# Fitting a helical minibinder to a β-sheet surface

An exposed β-sheet poses an awkward chemical problem. Most of its backbone hydrogen bonds are already satisfied, so a binder must rely largely on side chains, covering nonpolar ones without stranding nearby charges away from water. The site considered here, on pyrimidine/purine nucleoside phosphorylase from Cellvibrio japonicus, mixed valine, isoleucine and phenylalanine with glutamate and lysine across several strands and their connecting loops.

Target sequence: MFKVNEYFDGAVKSIAFQTETLPATVGVMAKGSYEFGTSQKEYMTVVSGSLTVVLPGSDKAETFTQGQTFIVEANQRFNVTADVESSYLCCYE

Starting binder, 64 residues: MTEEEQRQRNKELAREAFRRFLEENPKYFTPEQLKELQELFDELAEEAAAGDPSGSPSADPEEG

Backbone model:
Amino acid sequence: MFKVNEYFDGAVKSIAFQTETLPATVGVMAKGSYEFGTSQKEYMTVVSGSLTVVLPGSDKAETFTQGQTFIVEANQRFNVTADVESSYLCCYE
Amino acid sequence: MTEEEQRQRNKELAREAFRRFLEENPKYFTPEQLKELQELFDELAEEAAAGDPSGSPSADPEEG
């Protein structure tokens, strides 16, 4: 049985699991805007939908869609806007 | 197209995309993991999409 996590009053929900290489989560985000923090390096891949992200150290938003990956280093904060209901894979290193 | 119709399509697209993602990466998951992950994801996608879009940039229930 996989652990399920909920954030932002249920607007973001994820399932934690182990891959052969890295621990990971897969999840869903309702349309909306969220601030996340990292304690590990994260590889975020959009599975469906559209995420518009302001990465650490950037003042410009970047949009990622299905199959695209962005990286956030450990111990950072960043903003994510789900332009529509979206899903993702996050791997931690 | 209405906002509700768009949400329904987004739900279906998310579930299909996730199913295809699992099928394309079987070497990282066992068959039992795939089935359980798909079932949980489908449930989460329905629950997340059913709520009002109320991402709150500043939720403060005690602001007087």

All structures and effects on binding were computed predictions, not measurements. A script chose the mutations, and each candidate was built on the running best and compared with it.

## The helices and the tail

The first candidate, L13G+F41M+A45F, scored level with the starting design, which remained the running best. It removed a side chain from the first helix and moved aromatic bulk along the second. Neither design could be placed reliably on the target, so there were no contacts to interpret.

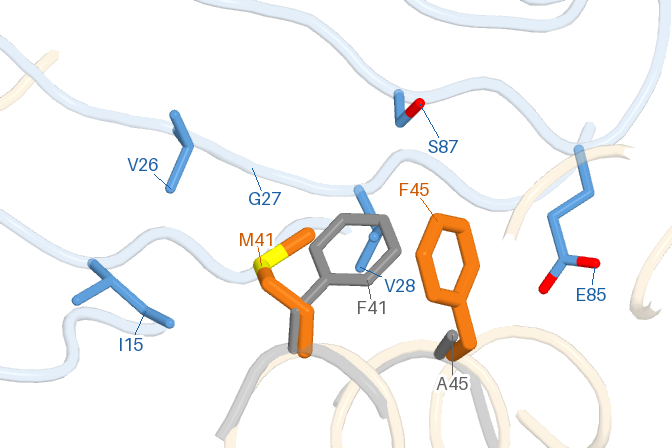
F41M and A45F are shown with target Ile15, Val26, Val28 and Ser87, with old side chains gray, new ones orange and target residues blue. Each close-up shows one of several predicted models, with close polar atoms joined by dashes; a bond that most other predictions lack is treated as absent in the text.

G51V+P57G scored slightly above the start and became the running best. The binder now had a credible position on the target. Its Val51, in the second helix, made no consistent contact, while Gly57, in the tail loop beyond it, grazed target Phe8, Tyr34 and Glu35. Such light contacts explained little, though the changes in backbone flexibility may have mattered.

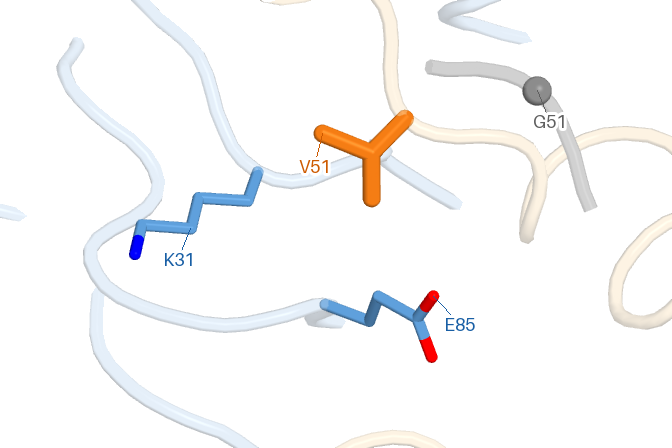
G51V is shown near target Lys31 and Glu85, with the old binder laid onto the new pose.

A48V+D52S+P61A+E62S was slightly more likely to bind, by the model, and was kept. In the second helix, Ala48 had only skimmed the surface, whereas Val48 rested against target Ala11, Lys13, Val28, Met29 and Ala30. Binder position 52 stayed out of contact. In the tail, position 61 moved from target Gly37 to Tyr7 and Phe36, and position 62 left target Tyr92 for faint contacts around Thr38. Valine's extra methyl groups plausibly filled a gap, but their effect was not isolated.

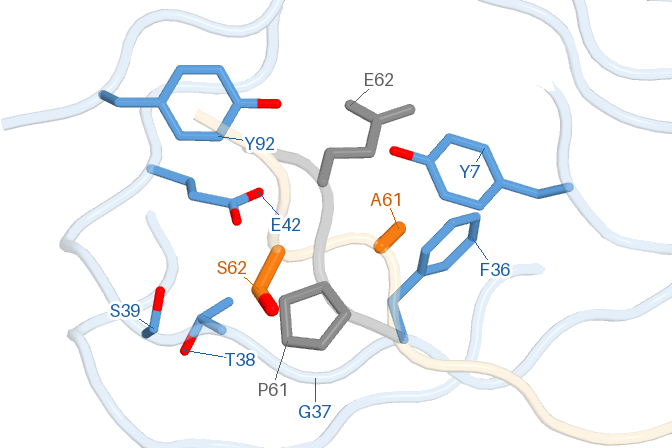
E62S and P61A appear with target Tyr7, Phe36, Gly37, Thr38 and Tyr92.

Y28H+L44W+G57W scored below the running best and was dropped. Binder Tyr28 had lain against target Thr19 and Glu20, Leu44 against target Val4, Lys13, Ser14 and Ile15, and Gly57 loosely near target Phe8. Afterwards, the binder had no reliable placement. Either tryptophan may have been too large for the space available.

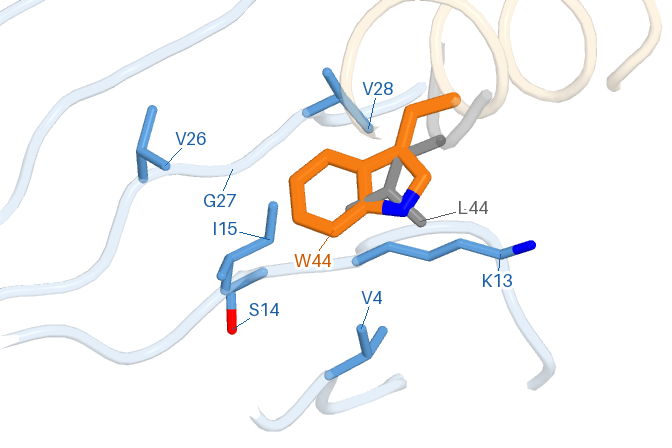
L44W is drawn among target Val4, Lys13, Ser14, Ile15 and Val28.

## The margins of the helical face

With L13E+P26A+S56A, the design scored slightly higher, and all three mutations were carried forward. Binder Glu13 brushed target Ser48 just as leucine had, and positions 26 and 56 had no lasting contact before or after. The contacts did not explain the gain, although replacing a proline may have steadied the first helix.

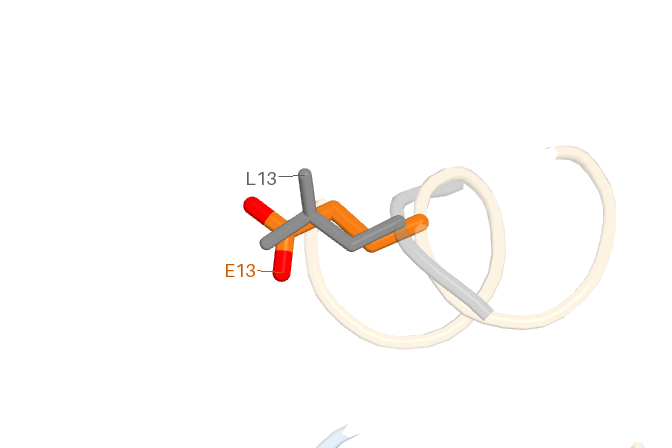
L13E is shown with no target residue close enough to draw.

L40E+G57S left the predicted chance of binding about the same and was not adopted. In the second helix, Leu40 had covered target Phe2, Val4 and Ile15, a nonpolar patch that the charged Glu40 scarcely reached. Meanwhile, binder Ser57 settled on target Phe8, and binder Lys27 formed a salt bridge with target Glu20. Such gains may have offset the lost packing.

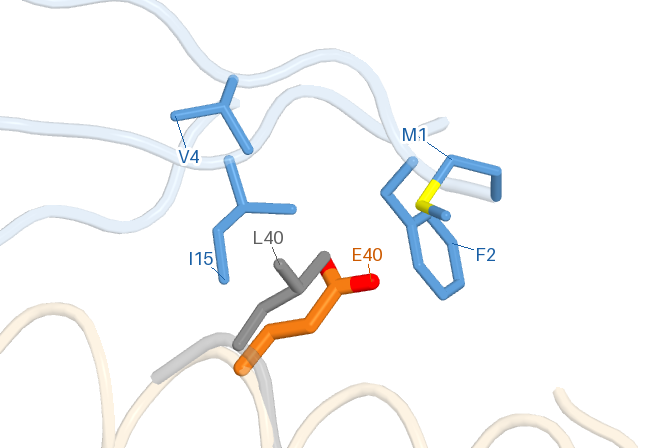
L40E appears beside target Met1, Phe2, Val4 and Ile15.

K11H+E36G+A45M+A59K also scored level, leaving the running best unchanged. Binder His11 gained a hydrogen bond to target Glu85, and Met45 pressed against target Val28. Removing the binder's Glu36 side chain, however, cost both packing and a hydrogen bond to the backbone of target Phe2. Lys59 lay on target Phe8 as alanine had. The changes may simply have cancelled.

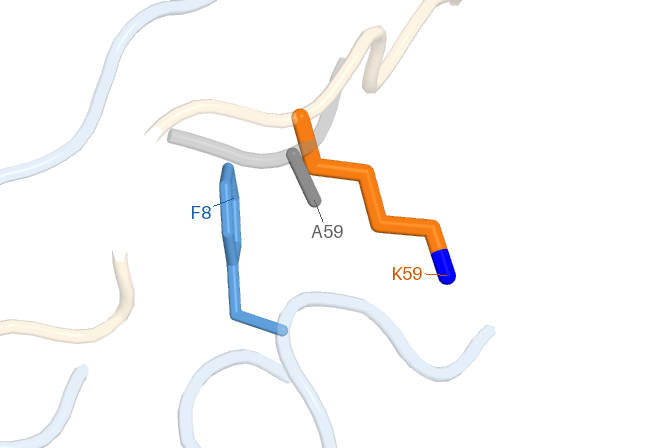
A59K is shown next to target Phe8.

K11L+D60S+E63N edged above the running best and replaced it. Binder position 11 remained at the fringe of target Glu85. In the tail, Ser60 made a hydrogen bond to target Arg77 where aspartate had made a salt bridge, and position 63 traded hydrogen bonds with target Asn5 and Tyr7 for packing and a backbone hydrogen bond with Tyr92. Exposed salt bridges often contribute little because water competes for both charges, which may be why this one could be spared.

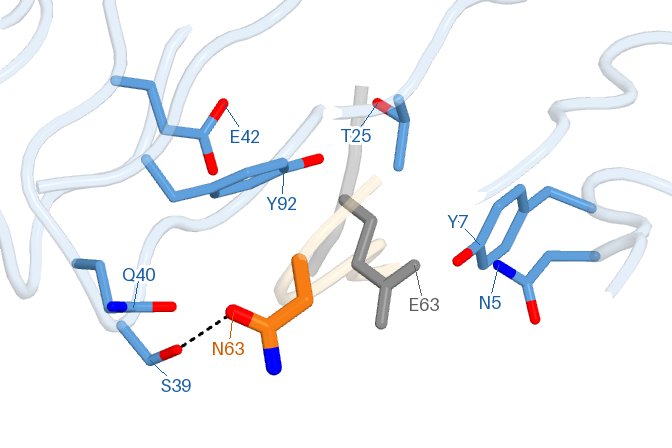
E63N is drawn with target residues including Asn5, Tyr7 and Tyr92.

## The middle of the sheet and the strand beside the tail

V48A+S60D was less likely to bind, by the model, and was discarded. Both mutations restored starting residues. Binder Asp60 regained its salt bridge with target Arg77, while Ala48 kept target Val28 but lost Lys13, Met29 and Ala30. Together with the earlier gain involving A48V, this suggested that filling the space at position 48 was useful, though neither candidate tested it alone.

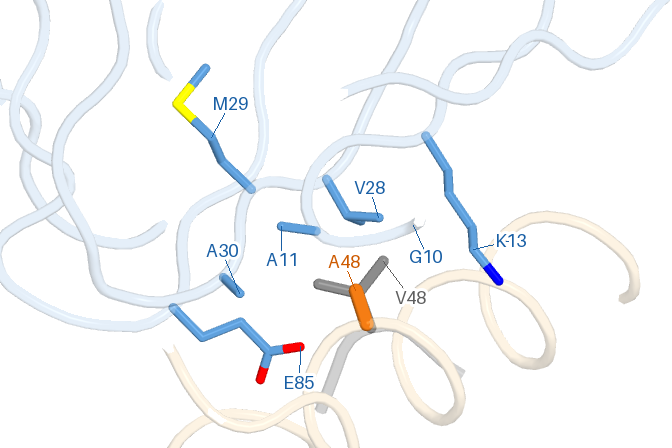
V48A appears among target Ala11, Lys13, Val28, Met29 and Ala30.

F21Y+P53A+S54A scored far above the running best and was carried forward. Tyr21, in the first helix, sat on target Phe17 and Leu89 just as phenylalanine had. Binder Pro53 had grazed target Lys31, but neither new alanine held a contact. Elsewhere, binder Asn10 gained packing on target Val84 and a hydrogen bond to Glu85, and binder Leu37 reached target Phe17. Alanine favors helices whereas proline disrupts them, so a more regular second helix may have seated the whole binder better. That possibility could not be separated from an effect of the tyrosine hydroxyl.

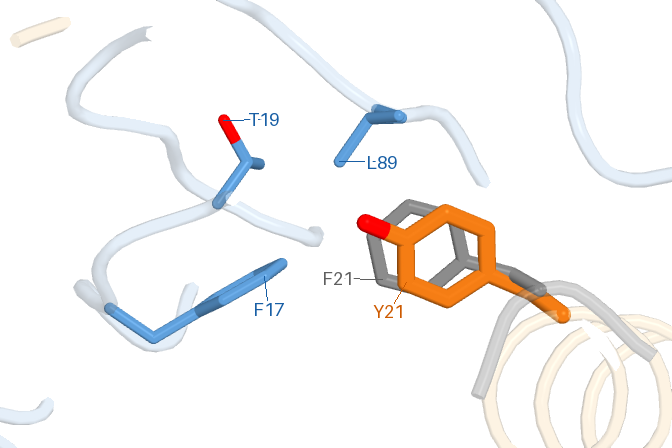
F21Y is shown with target Phe17, Thr19 and Leu89.

A59N+S60Y+A61F+N63V was probably less likely to bind, by the model, and was set aside. The tail had paired with target Glu35 and Gly37 through backbone hydrogen bonds, much like an added strand. Pairing with Glu35 survived, and binder Asn59 added a backbone bond to target Ser33. However, Tyr60 lost serine's hydrogen bond to target Glu35, Phe61 lost alanine's packing on target Phe8, and position 63 left target Phe36 and Gly37 for Tyr7. The larger side chains may have fitted this arrangement less well.

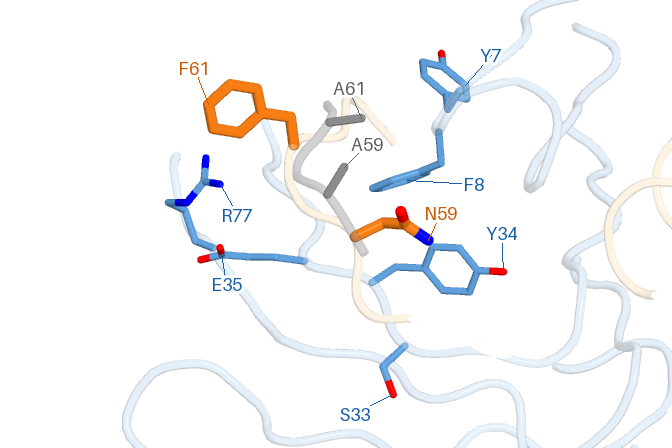
A59N and A61F are drawn with target Tyr7, Phe8, Ser33, Tyr34, Glu35 and Arg77.

Y21I+G64I scored far below the running best and was rejected. Binder Ile21 kept target Leu89 but lost Phe17. At the tail's tip, where glycine had made only slight contact, Ile64 lodged against target Phe36, Met44, Phe78 and Tyr88. The binder shifted, and its Arg7 lost a salt bridge with target Glu85. Loss of the aromatic ring, a competing anchor at the tip, or both could have been responsible.

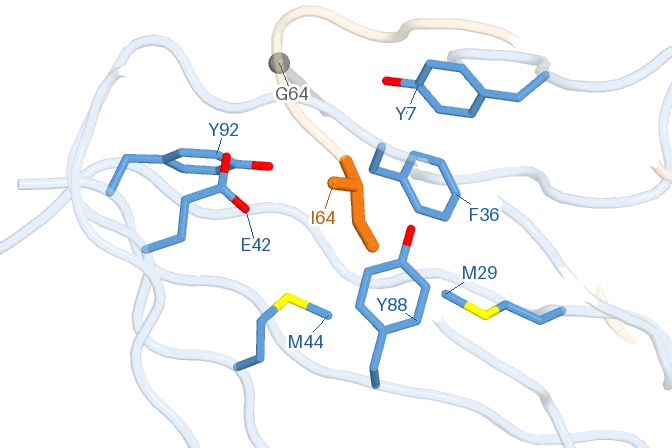
G64I is shown with target Phe36, Met44, Tyr88 and Tyr92, with the old binder laid onto the new pose.

F29N+L37V made binding far less likely, by the model, and was also rejected. Phe29, in the loop between the binder's helices, had rested on target Phe17, which the polar Asn29 hardly touched. Binder Leu37 had spanned target Phe2 and Phe17, whereas the shorter valine met Phe2 and Ile15. The salt bridge from binder Arg7 disappeared again. Like the preceding candidate, this one disturbed the packing around target Phe17, suggesting that the ring needed large nonpolar partners.

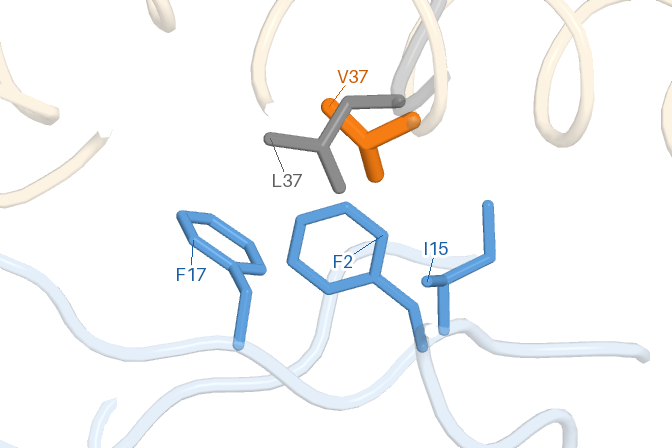
L37V appears with target Phe2, Ile15 and Phe17.

## The tail and the second helix

E16R+A59G scored slightly above the running best and took its place. Position 16, in the first helix, had no stable target contact with either charge. Binder Gly59 gave up alanine's packing on target Phe8 and backbone pairing with Glu35, and only brushed Ser33 and Tyr34. Binder Ser60 also lost its hydrogen bond to target Glu35. These losses offered no explanation for the improvement.

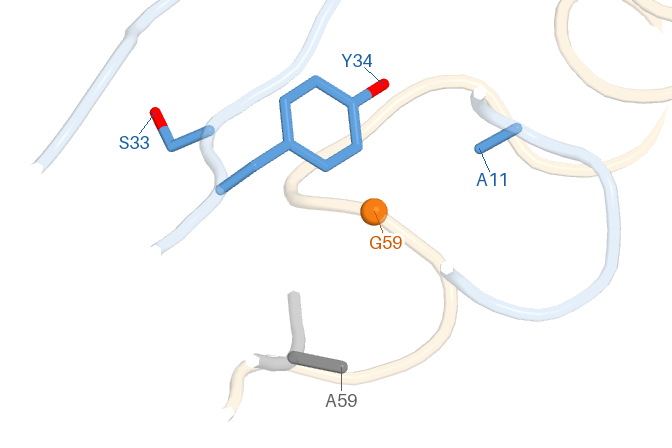
A59G is shown near target Ala11, Ser33 and Tyr34, with the old binder laid onto the new pose.

A17L+L44I+A50E scored about even and was not retained. In the first helix, Leu17 extended alanine's contact with target Val47 to Ser48 and Gln66. Binder Ile44 exchanged target Val4 for Val28 while keeping Lys13 through Ile15, and position 50 stayed clear of the target. Covering more surface at position 17 brought no net predicted benefit in this combination.

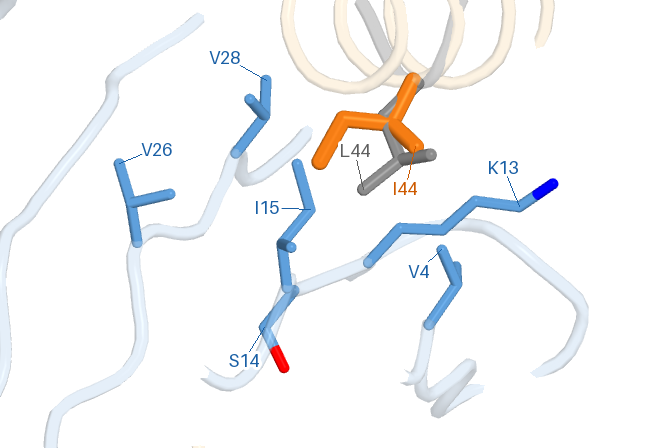
L44I is drawn among target Val4, Lys13, Ser14, Ile15, Val26 and Val28.

A45R+G64H fell far below the running best and was dropped. Binder Arg45 only skimmed target Val28 and Glu85, forming no salt bridge. His64 replaced a glycine that had no steady contact, packing against target Phe36, Phe78 and Tyr88 and hydrogen bonding to Glu42. Once again, a larger terminal residue made new contacts in a much poorer candidate. Accommodating it may have been costly, though so might placing arginine beside a nonpolar strand residue.

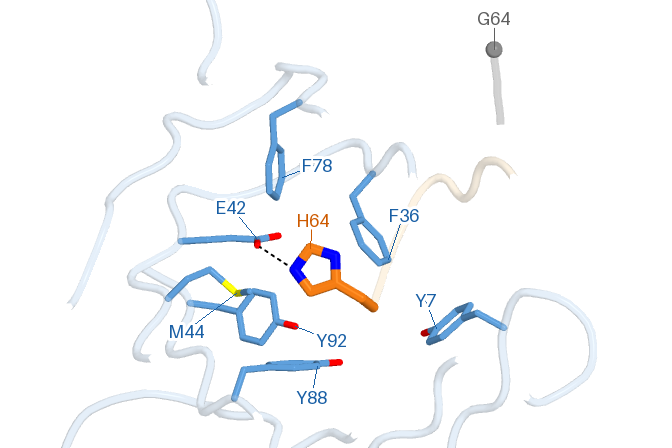
G64H appears with target residues including Phe36, Glu42, Phe78 and Tyr88.

Y28N+L44G was about as likely to bind as the running best, by the model, and was not kept. Binder Asn28 lost tyrosine's hydrogen bond and packing with target Glu20. Gly44 retained only a trace of contact with target Lys13, where leucine had also covered Val4, Ser14 and Ile15. The contacts did not explain this tolerance, a reminder that a well-packed residue need not be essential.

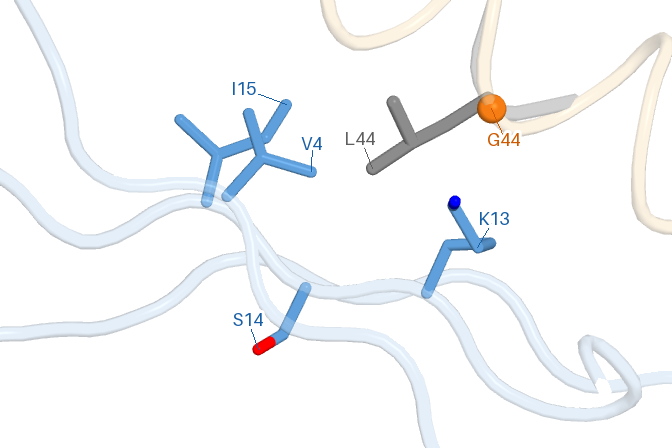
L44G is shown with target Val4, Lys13, Ser14 and Ile15.

## The whole interface

The overall best was the design produced by E16R+A59G. It also carried G51V+P57G, A48V+D52S+P61A+E62S, L13E+P26A+S56A, K11L+D60S+E63N and F21Y+P53A+S54A. It scored far above the start, and its interface was predicted with confidence.

Final sequence: MTEEEQRQRNLEEARRAFRRYLEENAKYFTPEQLKELQELFDELAEEVAAVSAAGAGSGSASNG

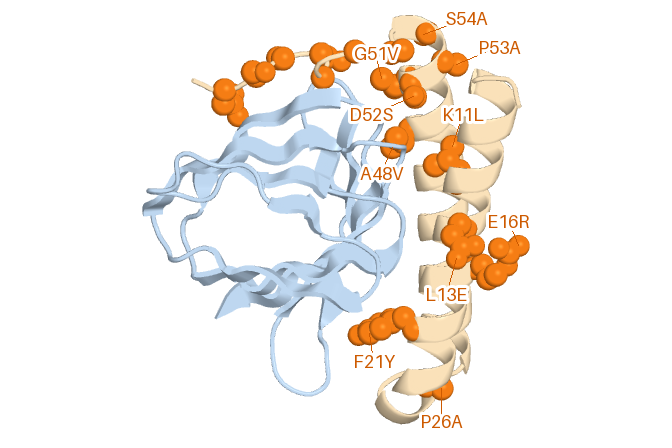
The whole final complex is shown with the target pale blue, the binder pale orange and side chains that differ from the start as orange spheres.

The predictions favored a nonpolar helical face laid across the sheet. The strongest evidence, though drawn from combined mutations, pointed to aromatic rings at binder positions 21 and 29 and leucine at 37, all gathered around target Phe17. Valine appeared preferable to alanine at binder position 48, over target Val28 to Ala30. Binder Phe18 and Phe41 covered target Val26, and helix-friendly alanines at 53 and 54 accompanied Tyr21 in the largest gain.

Around that face, the favored design met target charges with polar side chains: binder Asn10 and Ser52 hydrogen bonded to target Glu85, and binder Glu47 paired with target Lys13. Binder Leu40 and Leu44 supplied packing but appeared replaceable. The predictions argued against shrinking the partners of target Phe17 or swapping them for small polar residues, and against combinations placing tryptophan at binder positions 44 and 57 or arginine at 45. In the tail they favored mostly small residues, with glycine at position 64.